Reading a helical binder against a cupin domain, one substitution at a time

The surface that the binder covers is a mixed one: a strand and the loop that follows it, a second loop rich in acidic residues leading into another strand, and one face of a helix near the end of the chain. It offers exposed aromatic rings, several negative charges, and stretches of backbone open to hydrogen bonding. The target is a bacterial cupin domain-containing protein, and the sequence shown may be only one domain of it. The binder is a minibinder of 84 residues. Everything said here about structure and binding is computed; no experiment stands behind any of it.

Target sequence: MSNLQFHIEPGAWQMIKNDSFSYLMGYDFQMLGWDRQAQTIDFALRFDDKGGHCQRHRHLASTTVLVMEGEQHLTEIHSSGKTTSKKRIKGEYARSDGADQNPHMERGGPDGGVVFYSCYAPDGRLFELIDDDGTIIREVTFEDMIEAWEHYQEEVRA
Starting binder sequence: SREELLARLYSEAAAFIIAHPDRSNELLAAVAEDDEAFQLLFNQLKIHLKRAKTDEQRRNAREALKVLERHRLGYQAREARRRR

A model of the two together, with the target as the first chain:
């Protein structure tokens, strides 16, 4: 039986950066696939070694996570204002059943990280984006992510 | 001050966008192409969202934030391609 090799296309990463937050927000995104009939969407995030985070969010959809390279460092923000930290290393699997109680934010470890996500969203909602003060800025839907990626692909081809 | 003038300008822009969402796409696209303008409008739209008094205003503010971010991502993609 041959070795299974998995890698994500190096040239397909979309850089996402927003300097409007109290923390360094920046990462790379890659869509891997979706199925509108199954209501599933798969994507990957790549974090550098400079401490860039994804935006603070709360999962609404059932979300499966697999750390593919490096490490994923999470900060969970509780309603009391307390934070908890988790570290997931290469090969580590995790799952949110959706409707997270607390928001969180993620970054890479000392050597960055590449993290795979698979979401099941029967109502089309993936996560809430949350501001520094806990205000829900907006929801991100299944269709929102597909539309954003398709727009990015059009920009890259032109 | 320059900061106070810009905050007022972008607050007025945010108010216009929320009141007239169907007439705002060109403004949002233009703002998305300038780092300072993007940050100023993004922040003002969040302030207007927090202060909104009606569900329609909240919906319009949230939609404007989404459209602004969409244009910003397109701009970032074009800039990355140009530098290659």
């Amino acid at each position: 039986m041959s070795n299974l090799q998995f890698h994500i296309e190096p040239g397909a990463w979309q850089m996402i950066k927003n300097d409007s937050f109290s923390y360094l927000m920046g990462y790379d995104f890659q869509m891997l696939g979706w199925d509108r009939q199954a209501q599933t969407i798969d994507f990957a995030l790549r974090f550098d070694d400079k401490g860039g985070h994804c935006q603070r969010h709360r999962h609404l959809a059932s979300t499966t996570v697999l750390v593919m390279e490096g490490e994923q460092h999470l900060t969970e923000i509780h309603s009391s204002g307390k934070t908890t930290s988790k570290k997931r290393i290469k090969g580590e699997y995790a799952r949110s059943d959706g409707a997270d109680q607390n928001p969180h934010m993620e970054r890479g470890g000392p050597d960055g990280g590449v993290v795979f996500y698979s979401c099941y969203a029967p109502d089309g909602r993936l996560f809430e984006l949350i501001d520094d003060d806990g205000t829900i800025i907006r929801e991100v839907t299944f269709e929102d992510m597909i539309e954003a990626w398709e727009h990015y692909q059009e920009e890259v081809r032109a | 001050s320059r900061e106070e003038l810009l905050a007022r300008l972008y607050s007025e822009a945010a108010a216009f966008i929320i009141a007239h969402p169907d007439r705002s796409n060109e403004l949002l696209a233009a703002v998305a192409e300038d780092d300072e303008a993007f940050q100023l409008l993004f922040n003002q739209l969040k302030i207007h969202l927090k202060r909104a008094k009606t569900d329609e205003q909240r919906r319009n503010a949230r939609e404007a934030l989404k459209v602004l971010e969409r244009h910003r991502l397109g701009y970032q993609a074009r800039e990355a391609r140009r530098r290659r």

In the starting model, two binder helices do the work. On helix 3, Phe38, Gln39 and Phe42 lie against the target loop Asn18 to Phe21, while Lys46, Leu49 and Lys50 reach the acidic loop around Asp131 and Asp133 and the neighbouring Ile137. On helix 4, Arg62, Lys66 and Glu69 meet the target's strand residues Ile137 and Arg138 and the nearby Asp144. Further along, Arg70, Ala77, Arg78 and Arg81 follow the target's closing helix, from Glu147 to Ala158, and Leu73 and Gln76 touch the strand at Ile16 and Lys17.

Each mutant below carries one substitution, made on the best design so far. The substitution is kept only if binding is predicted to improve.

Q: Characterise the effect of F42H, on helix 3 of the binder, on binding to the target.
A: Binding is predicted to suffer badly, so the starting design stands. Phe42 rests on the target's Ser20 and Phe21. His42 keeps Ser20 and gains a hydrogen bond to Asn18, but loses Phe21. A likely reason is that histidine, smaller and more polar, is a poorer partner for the target's aromatic ring.

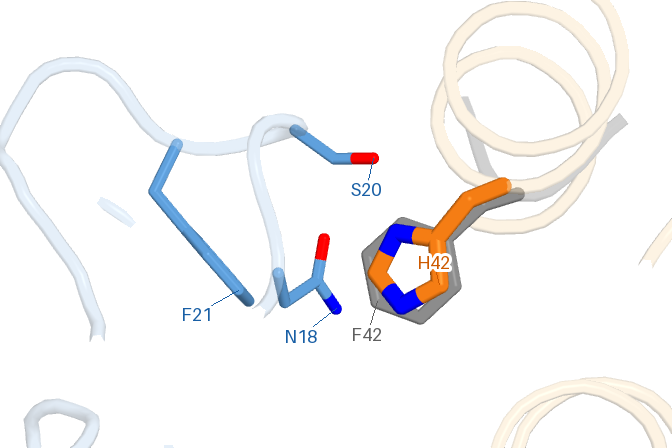
Close-up of F42H, with the old side chain in gray, the new one in orange and the target's Asn18, Ser20 and Phe21 in blue. Each close-up shows one of several predicted models, with close polar atoms joined by dashes; a bond that most other predictions lack is treated as absent in the text.

Q: Is K66L, on helix 4, expected to be affinity-enhancing or affinity-reducing?
A: It is expected to be reducing, and K66L is dropped. Lys66 forms a salt bridge with the target's Asp144 and lies along Arg138. Leu66 has only faint contact with either. Leucine carries no charge, so it cannot answer the aspartate, which probably accounts for the loss.

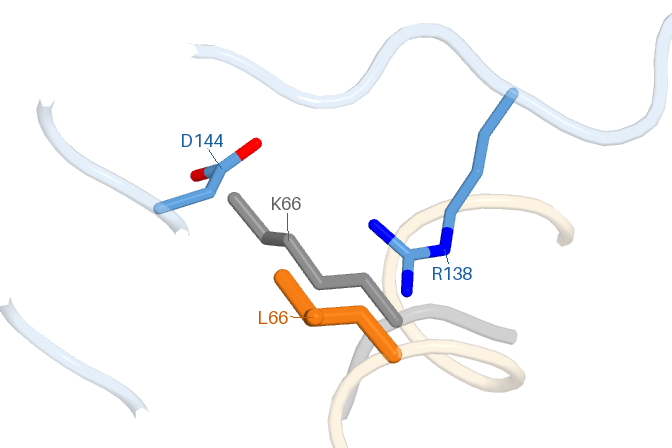
Close-up of K66L, showing the target's Arg138 and Asp144.

Q: Does R78S, on helix 4, compromise recognition of the target?
A: Yes, recognition is predicted to be compromised, and Arg78 stays. The arginine packs against the target's Glu155 and pairs with it in a salt bridge. Ser78 scarcely reaches that residue. Serine is short and uncharged, which plausibly explains why the pairing is not replaced.

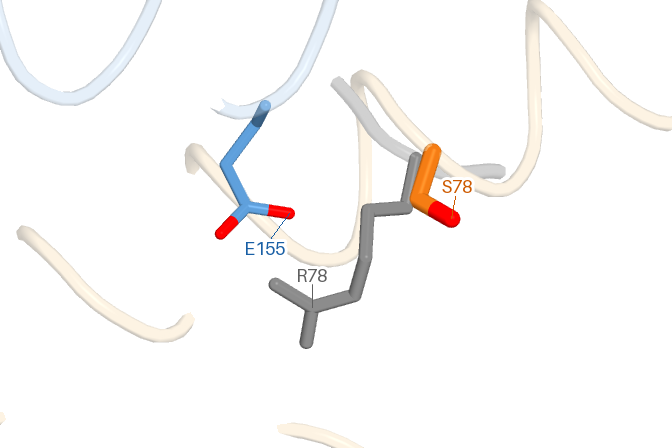
Close-up of R78S, showing the target's Glu155.

Q: Characterise the effect of A77D, on helix 4, on binding to the target.
A: Binding is predicted to suffer badly, and the substitution is not kept. Ala77 sits against the target's Tyr152. With Asp77 the model no longer places the binder with confidence, so there are no new contacts to read. It may be that a negative charge is unwelcome where a small nonpolar side chain had met an aromatic one.

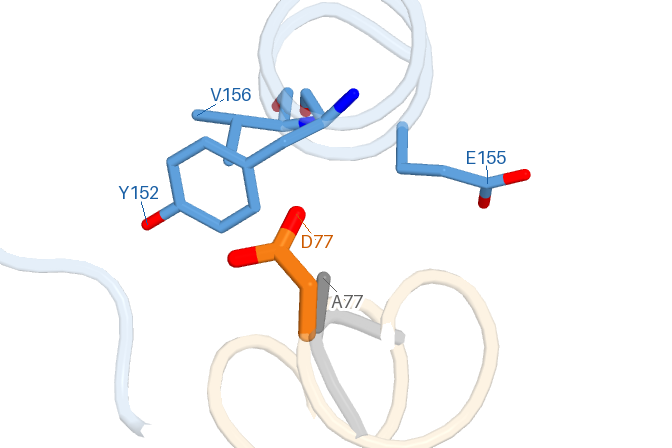
Close-up of A77D, with the mutant laid onto the earlier design's pose and the target's Tyr152, Glu155 and Val156 shown.

Q: Is L65Q, on helix 4, expected to be affinity-enhancing or affinity-reducing?
A: It is expected to be strongly reducing, so Leu65 remains. The contacts do not explain this: both Leu65 and Gln65 make only marginal contact with the target's Ile137. One possibility is that leucine matters more for the binder's own packing, where a polar side chain would fit poorly, but the listed contacts cannot confirm it.

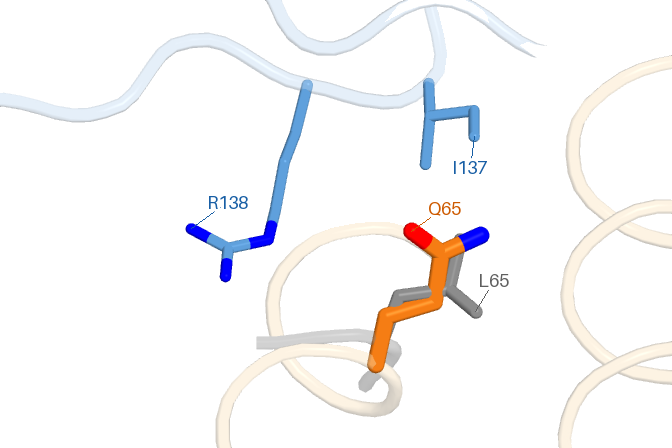
Close-up of L65Q, showing the target's Ile137 and Arg138.

Q: Does E69Q, on helix 4, compromise recognition of the target?
A: Yes, recognition is predicted to be compromised, and Glu69 is retained. Glu69 forms a salt bridge with the target's Arg138. Gln69 hydrogen-bonds to Asn18 instead, and the binder's Lys46 gains a hydrogen bond to the backbone of Ser20. These gains seem not to make up for the lost charge pairing, which neutral glutamine cannot supply.

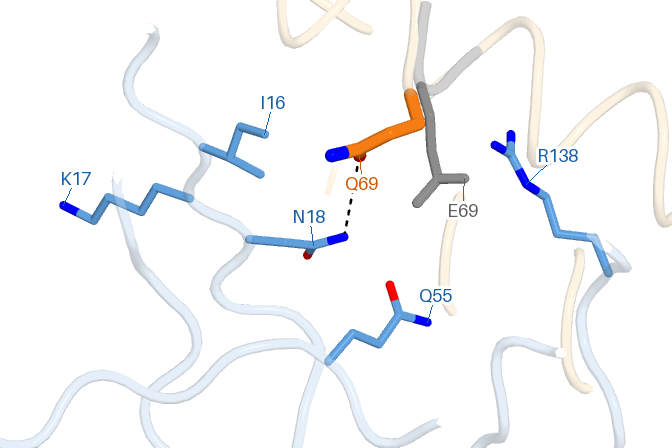
Close-up of E69Q, showing the target's Ile16, Lys17, Asn18, Gln55 and Arg138.

Q: Characterise the effect of F42S, a second substitution tried at this helix 3 position, on binding to the target.
A: Binding is predicted to suffer badly, and Phe42 stays in place. The phenylalanine covers the target's Ser20 and Phe21, whereas the Ser42 mutant has no reliably modelled placement on the target. Like histidine before it, serine is smaller and more polar than phenylalanine, and that probably costs the contact with Phe21.

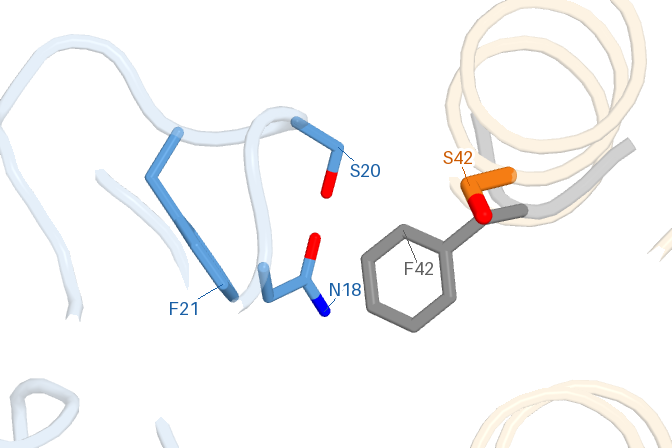
Close-up of F42S, showing the target's Asn18, Ser20 and Phe21.

Q: Is F38H, on helix 3, expected to be affinity-enhancing or affinity-reducing?
A: It is expected to be reducing, and the best design so far is unchanged. Phe38 packs on the target's Asn18, while His38 only grazes Asn18 and Ser20. Nearby, the binder's Gln39 now touches Ser20, and Glu69 trades its salt bridge with Arg138 for a hydrogen bond to Asn18. The smaller, more polar ring appears to hold this spot less well.

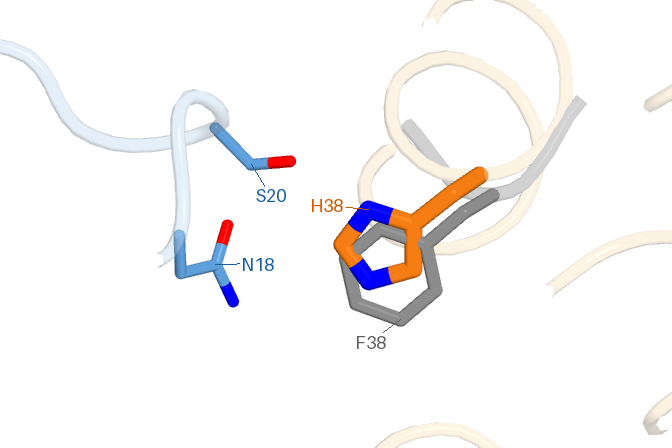
Close-up of F38H, showing the target's Asn18 and Ser20.

Q: Does F38T, at the same position, compromise recognition of the target?
A: Yes, recognition is predicted to be compromised, so Phe38 is kept. Thr38 makes no lasting contact with the target where Phe38 had covered Asn18. The binder's Gln76 also loses its hydrogen bond to the backbone of Lys17. Threonine is much smaller than phenylalanine and probably leaves Asn18 uncovered.

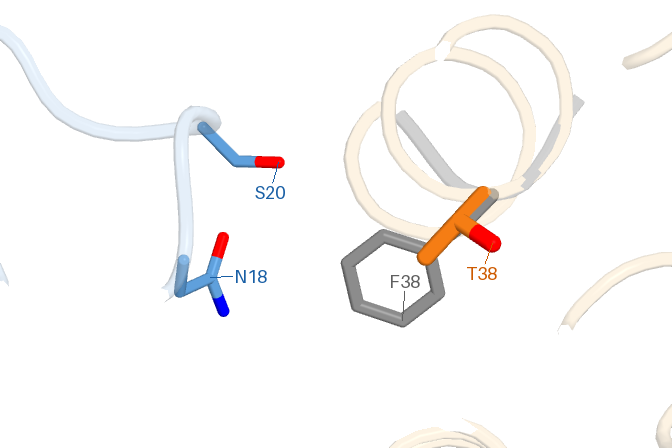
Close-up of F38T, showing the target's Asn18 and Ser20.

Q: Characterise the effect of Q39H, on helix 3, on binding to the target.
A: Binding is predicted to be essentially unaltered, and with no gain the substitution is not carried forward. Gln39 packs on the target's Asp19; His39 moves its attention to Ser20, packing there and forming a hydrogen bond. Both side chains are polar, and one polar contact seems to stand in for the other.

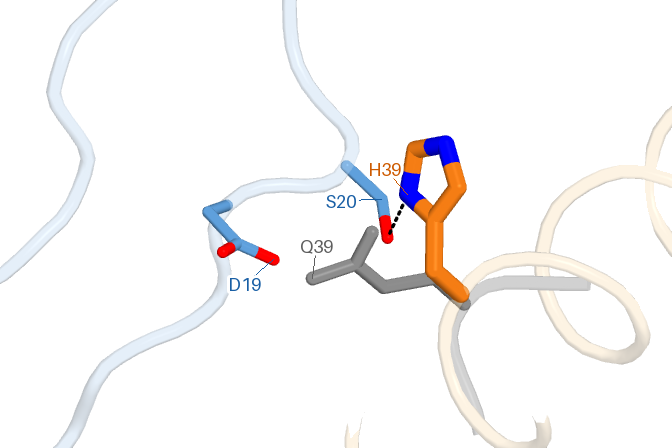
Close-up of Q39H, showing the target's Asp19 and Ser20.

Q: Is K46R, on helix 3, expected to be affinity-enhancing or affinity-reducing?
A: It is expected to be enhancing, and K46R is carried forward into the best design so far. Lys46 packs on the target's Asp131 and Ile137 and forms a salt bridge with Asp131. Arg46 keeps that salt bridge, gives up Ile137, and adds packing on Phe21 and a hydrogen bond to the backbone of Ser20. Arginine has the same positive charge but a larger polar group, which may let it serve both loops at once.

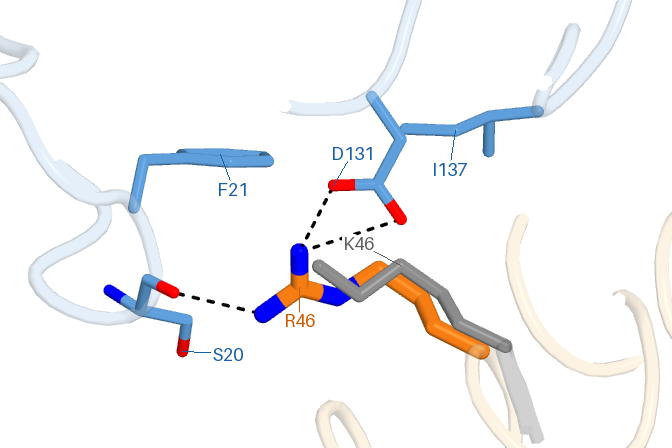
Close-up of K46R, showing the target's Ser20, Phe21, Asp131 and Ile137.

Q: Does F38Q, now tested alongside Arg46, compromise recognition of the target?
A: Yes, recognition is predicted to be compromised, and Phe38 stays. Gln38 has no stable contact with the target, so the packing on Asn18 goes. Elsewhere, the binder's Arg46 no longer packs on Asp131, and Gln76 loses its hydrogen bond to the backbone of Lys17. As with histidine and threonine, the replacement lacks phenylalanine's large nonpolar ring, the likeliest common cause.

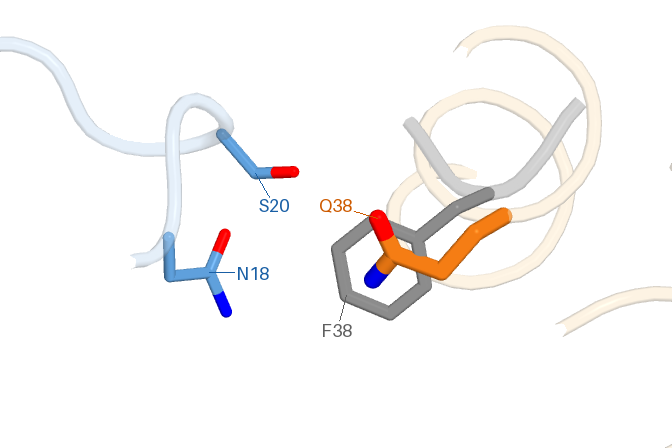
Close-up of F38Q, showing the target's Asn18 and Ser20.

Q: Characterise the effect of L73M, on helix 4, on binding to the target.
A: Binding is predicted to be essentially unaltered, and Leu73 is left as it was. Both Leu73 and Met73 pack on the target's Ile16. Leucine and methionine are nonpolar and similar in size, so it is reasonable that one replaces the other at little cost.

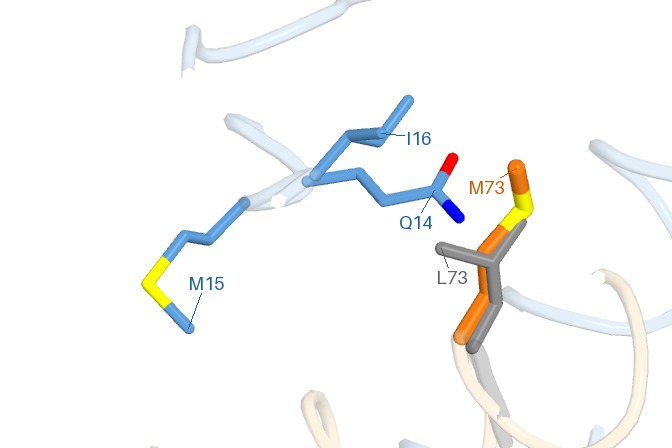
Close-up of L73M, showing the target's Gln14, Met15 and Ile16.

Q: Is L65R, a return to this helix 4 position, expected to be affinity-enhancing or affinity-reducing?
A: It is expected to be strongly reducing, and it is not kept. Leu65 has only slight contact with the target's Ile137, and the Arg65 mutant gives no dependable placement at all. The contacts again say little about why. Glutamine and arginine are both polar, so the position may simply need a nonpolar side chain.

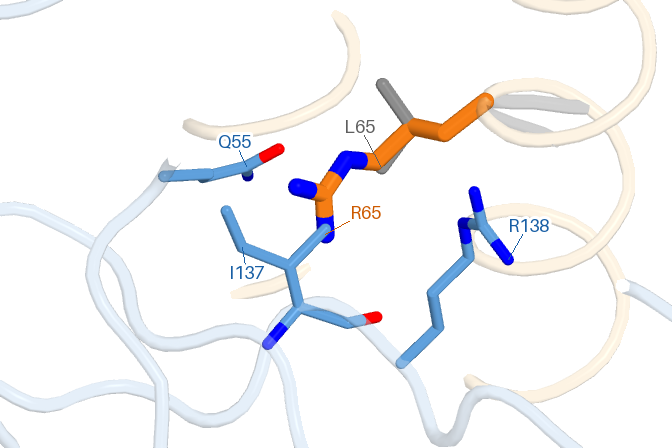
Close-up of L65R, with the mutant laid onto the earlier design's pose and the target's Gln55, Ile137 and Arg138 shown.

Q: Does R62D, on helix 4, compromise recognition of the target?
A: Yes, recognition is predicted to be severely compromised, and Arg62 remains. Arg62 hydrogen-bonds to the backbone of the target's Ile136 and Ile137 and packs on Ile137 and Arg138. Asp62 keeps only Arg138. The binder's Lys50 gains packing on Asp131 while Arg46 loses it. Aspartate is much shorter than arginine, and probably cannot reach what arginine held.

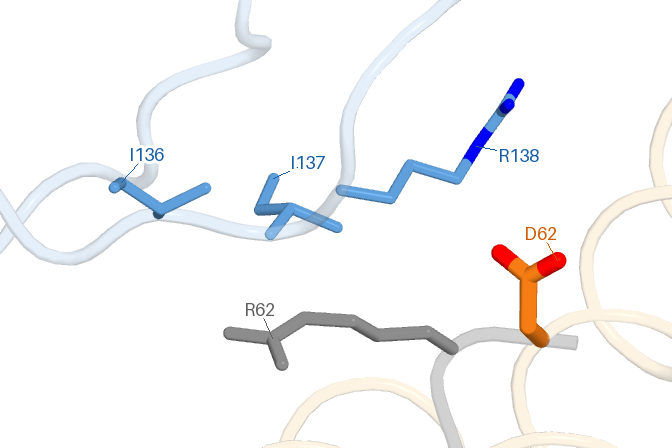
Close-up of R62D, showing the target's Ile136, Ile137 and Arg138.

Q: Characterise the effect of R46Q, on helix 3, on binding to the target.
A: Binding is predicted to suffer badly, so Arg46 is retained. Arg46 joins the target's Asp131 in a salt bridge, packs on Asp131 and Phe21, and hydrogen-bonds to the backbone of Ser20. Gln46 leaves only weak contact with Phe21, Asp131 and Ile137. Losing the positive charge next to an aspartate is the likely problem, since lysine and arginine both keep it.

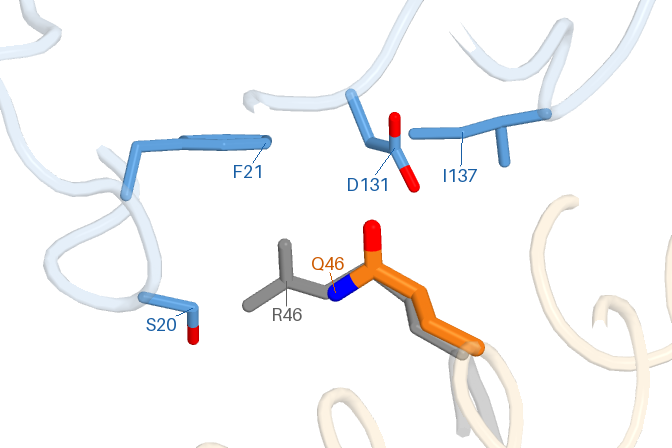
Close-up of R46Q, showing the target's Ser20, Phe21, Asp131 and Ile137.

Q: Is R70W, on helix 4, expected to be affinity-enhancing or affinity-reducing?
A: It is expected to be enhancing, and R70W joins K46R in the best design so far. Arg70 forms a salt bridge with the target's Glu147 and packs on Glu147, Ala148 and His151. Trp70 gives up the first two and concentrates on His151, packing there and hydrogen-bonding to it through its own backbone, as Gly74 now does too. Gln39 and Lys50 gain packing on Asp19 and Asp131, while Arg46 loses packing on Asp131 and Leu73 loses Ile16. Tryptophan's large aromatic surface may suit the histidine, though the shifts elsewhere leave the cause uncertain.

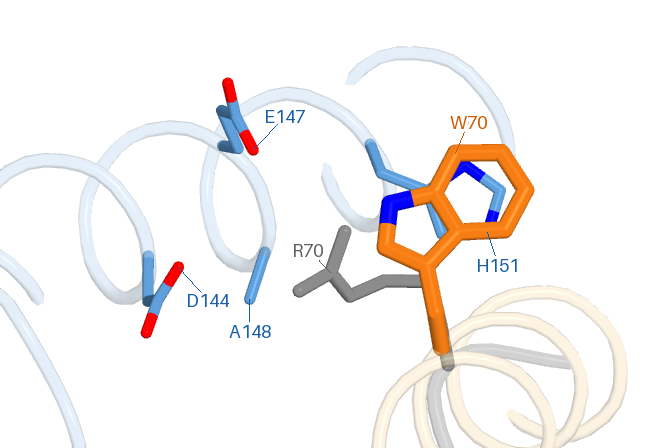
Close-up of R70W, showing the target's Asp144, Glu147, Ala148 and His151.

The best design overall is therefore the starting binder with K46R and R70W, and it is predicted to bind far better than the start.

Final binder sequence: SREELLARLYSEAAAFIIAHPDRSNELLAAVAEDDEAFQLLFNQLRIHLKRAKTDEQRRNAREALKVLEWHRLGYQAREARRRR

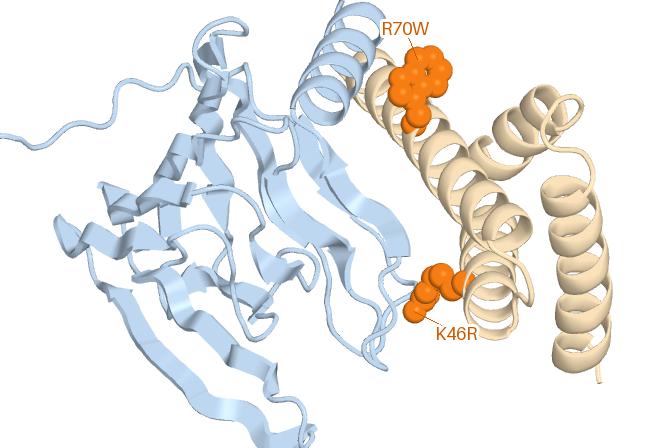
The whole final complex, with the target in pale blue, the binder in pale orange and the side chains that differ from the start as orange spheres.

What does this target want from a binder? On helix 3, the predictions favor phenylalanine at 38 and 42, set against the loop from Asn18 to Phe21; every smaller or more polar replacement tried there is predicted to weaken binding. Position 46 calls for a positive charge facing Asp131, with arginine preferred to lysine and glutamine to be avoided. On helix 4, the predictions favor keeping the charged residues that have partners: Arg62, Lys66, Glu69 and Arg78. Position 70 is an exception, since tryptophan against His151 is predicted to do better than a salt bridge to Glu147. Position 77 is best left small and uncharged beside Tyr152, and 65 nonpolar, though its contacts do not show why. Positions 39 and 73 look more forgiving, at least toward histidine and methionine. The main things to avoid are a polar side chain where a nonpolar one is doing the covering, and a lost charge opposite a charged target residue.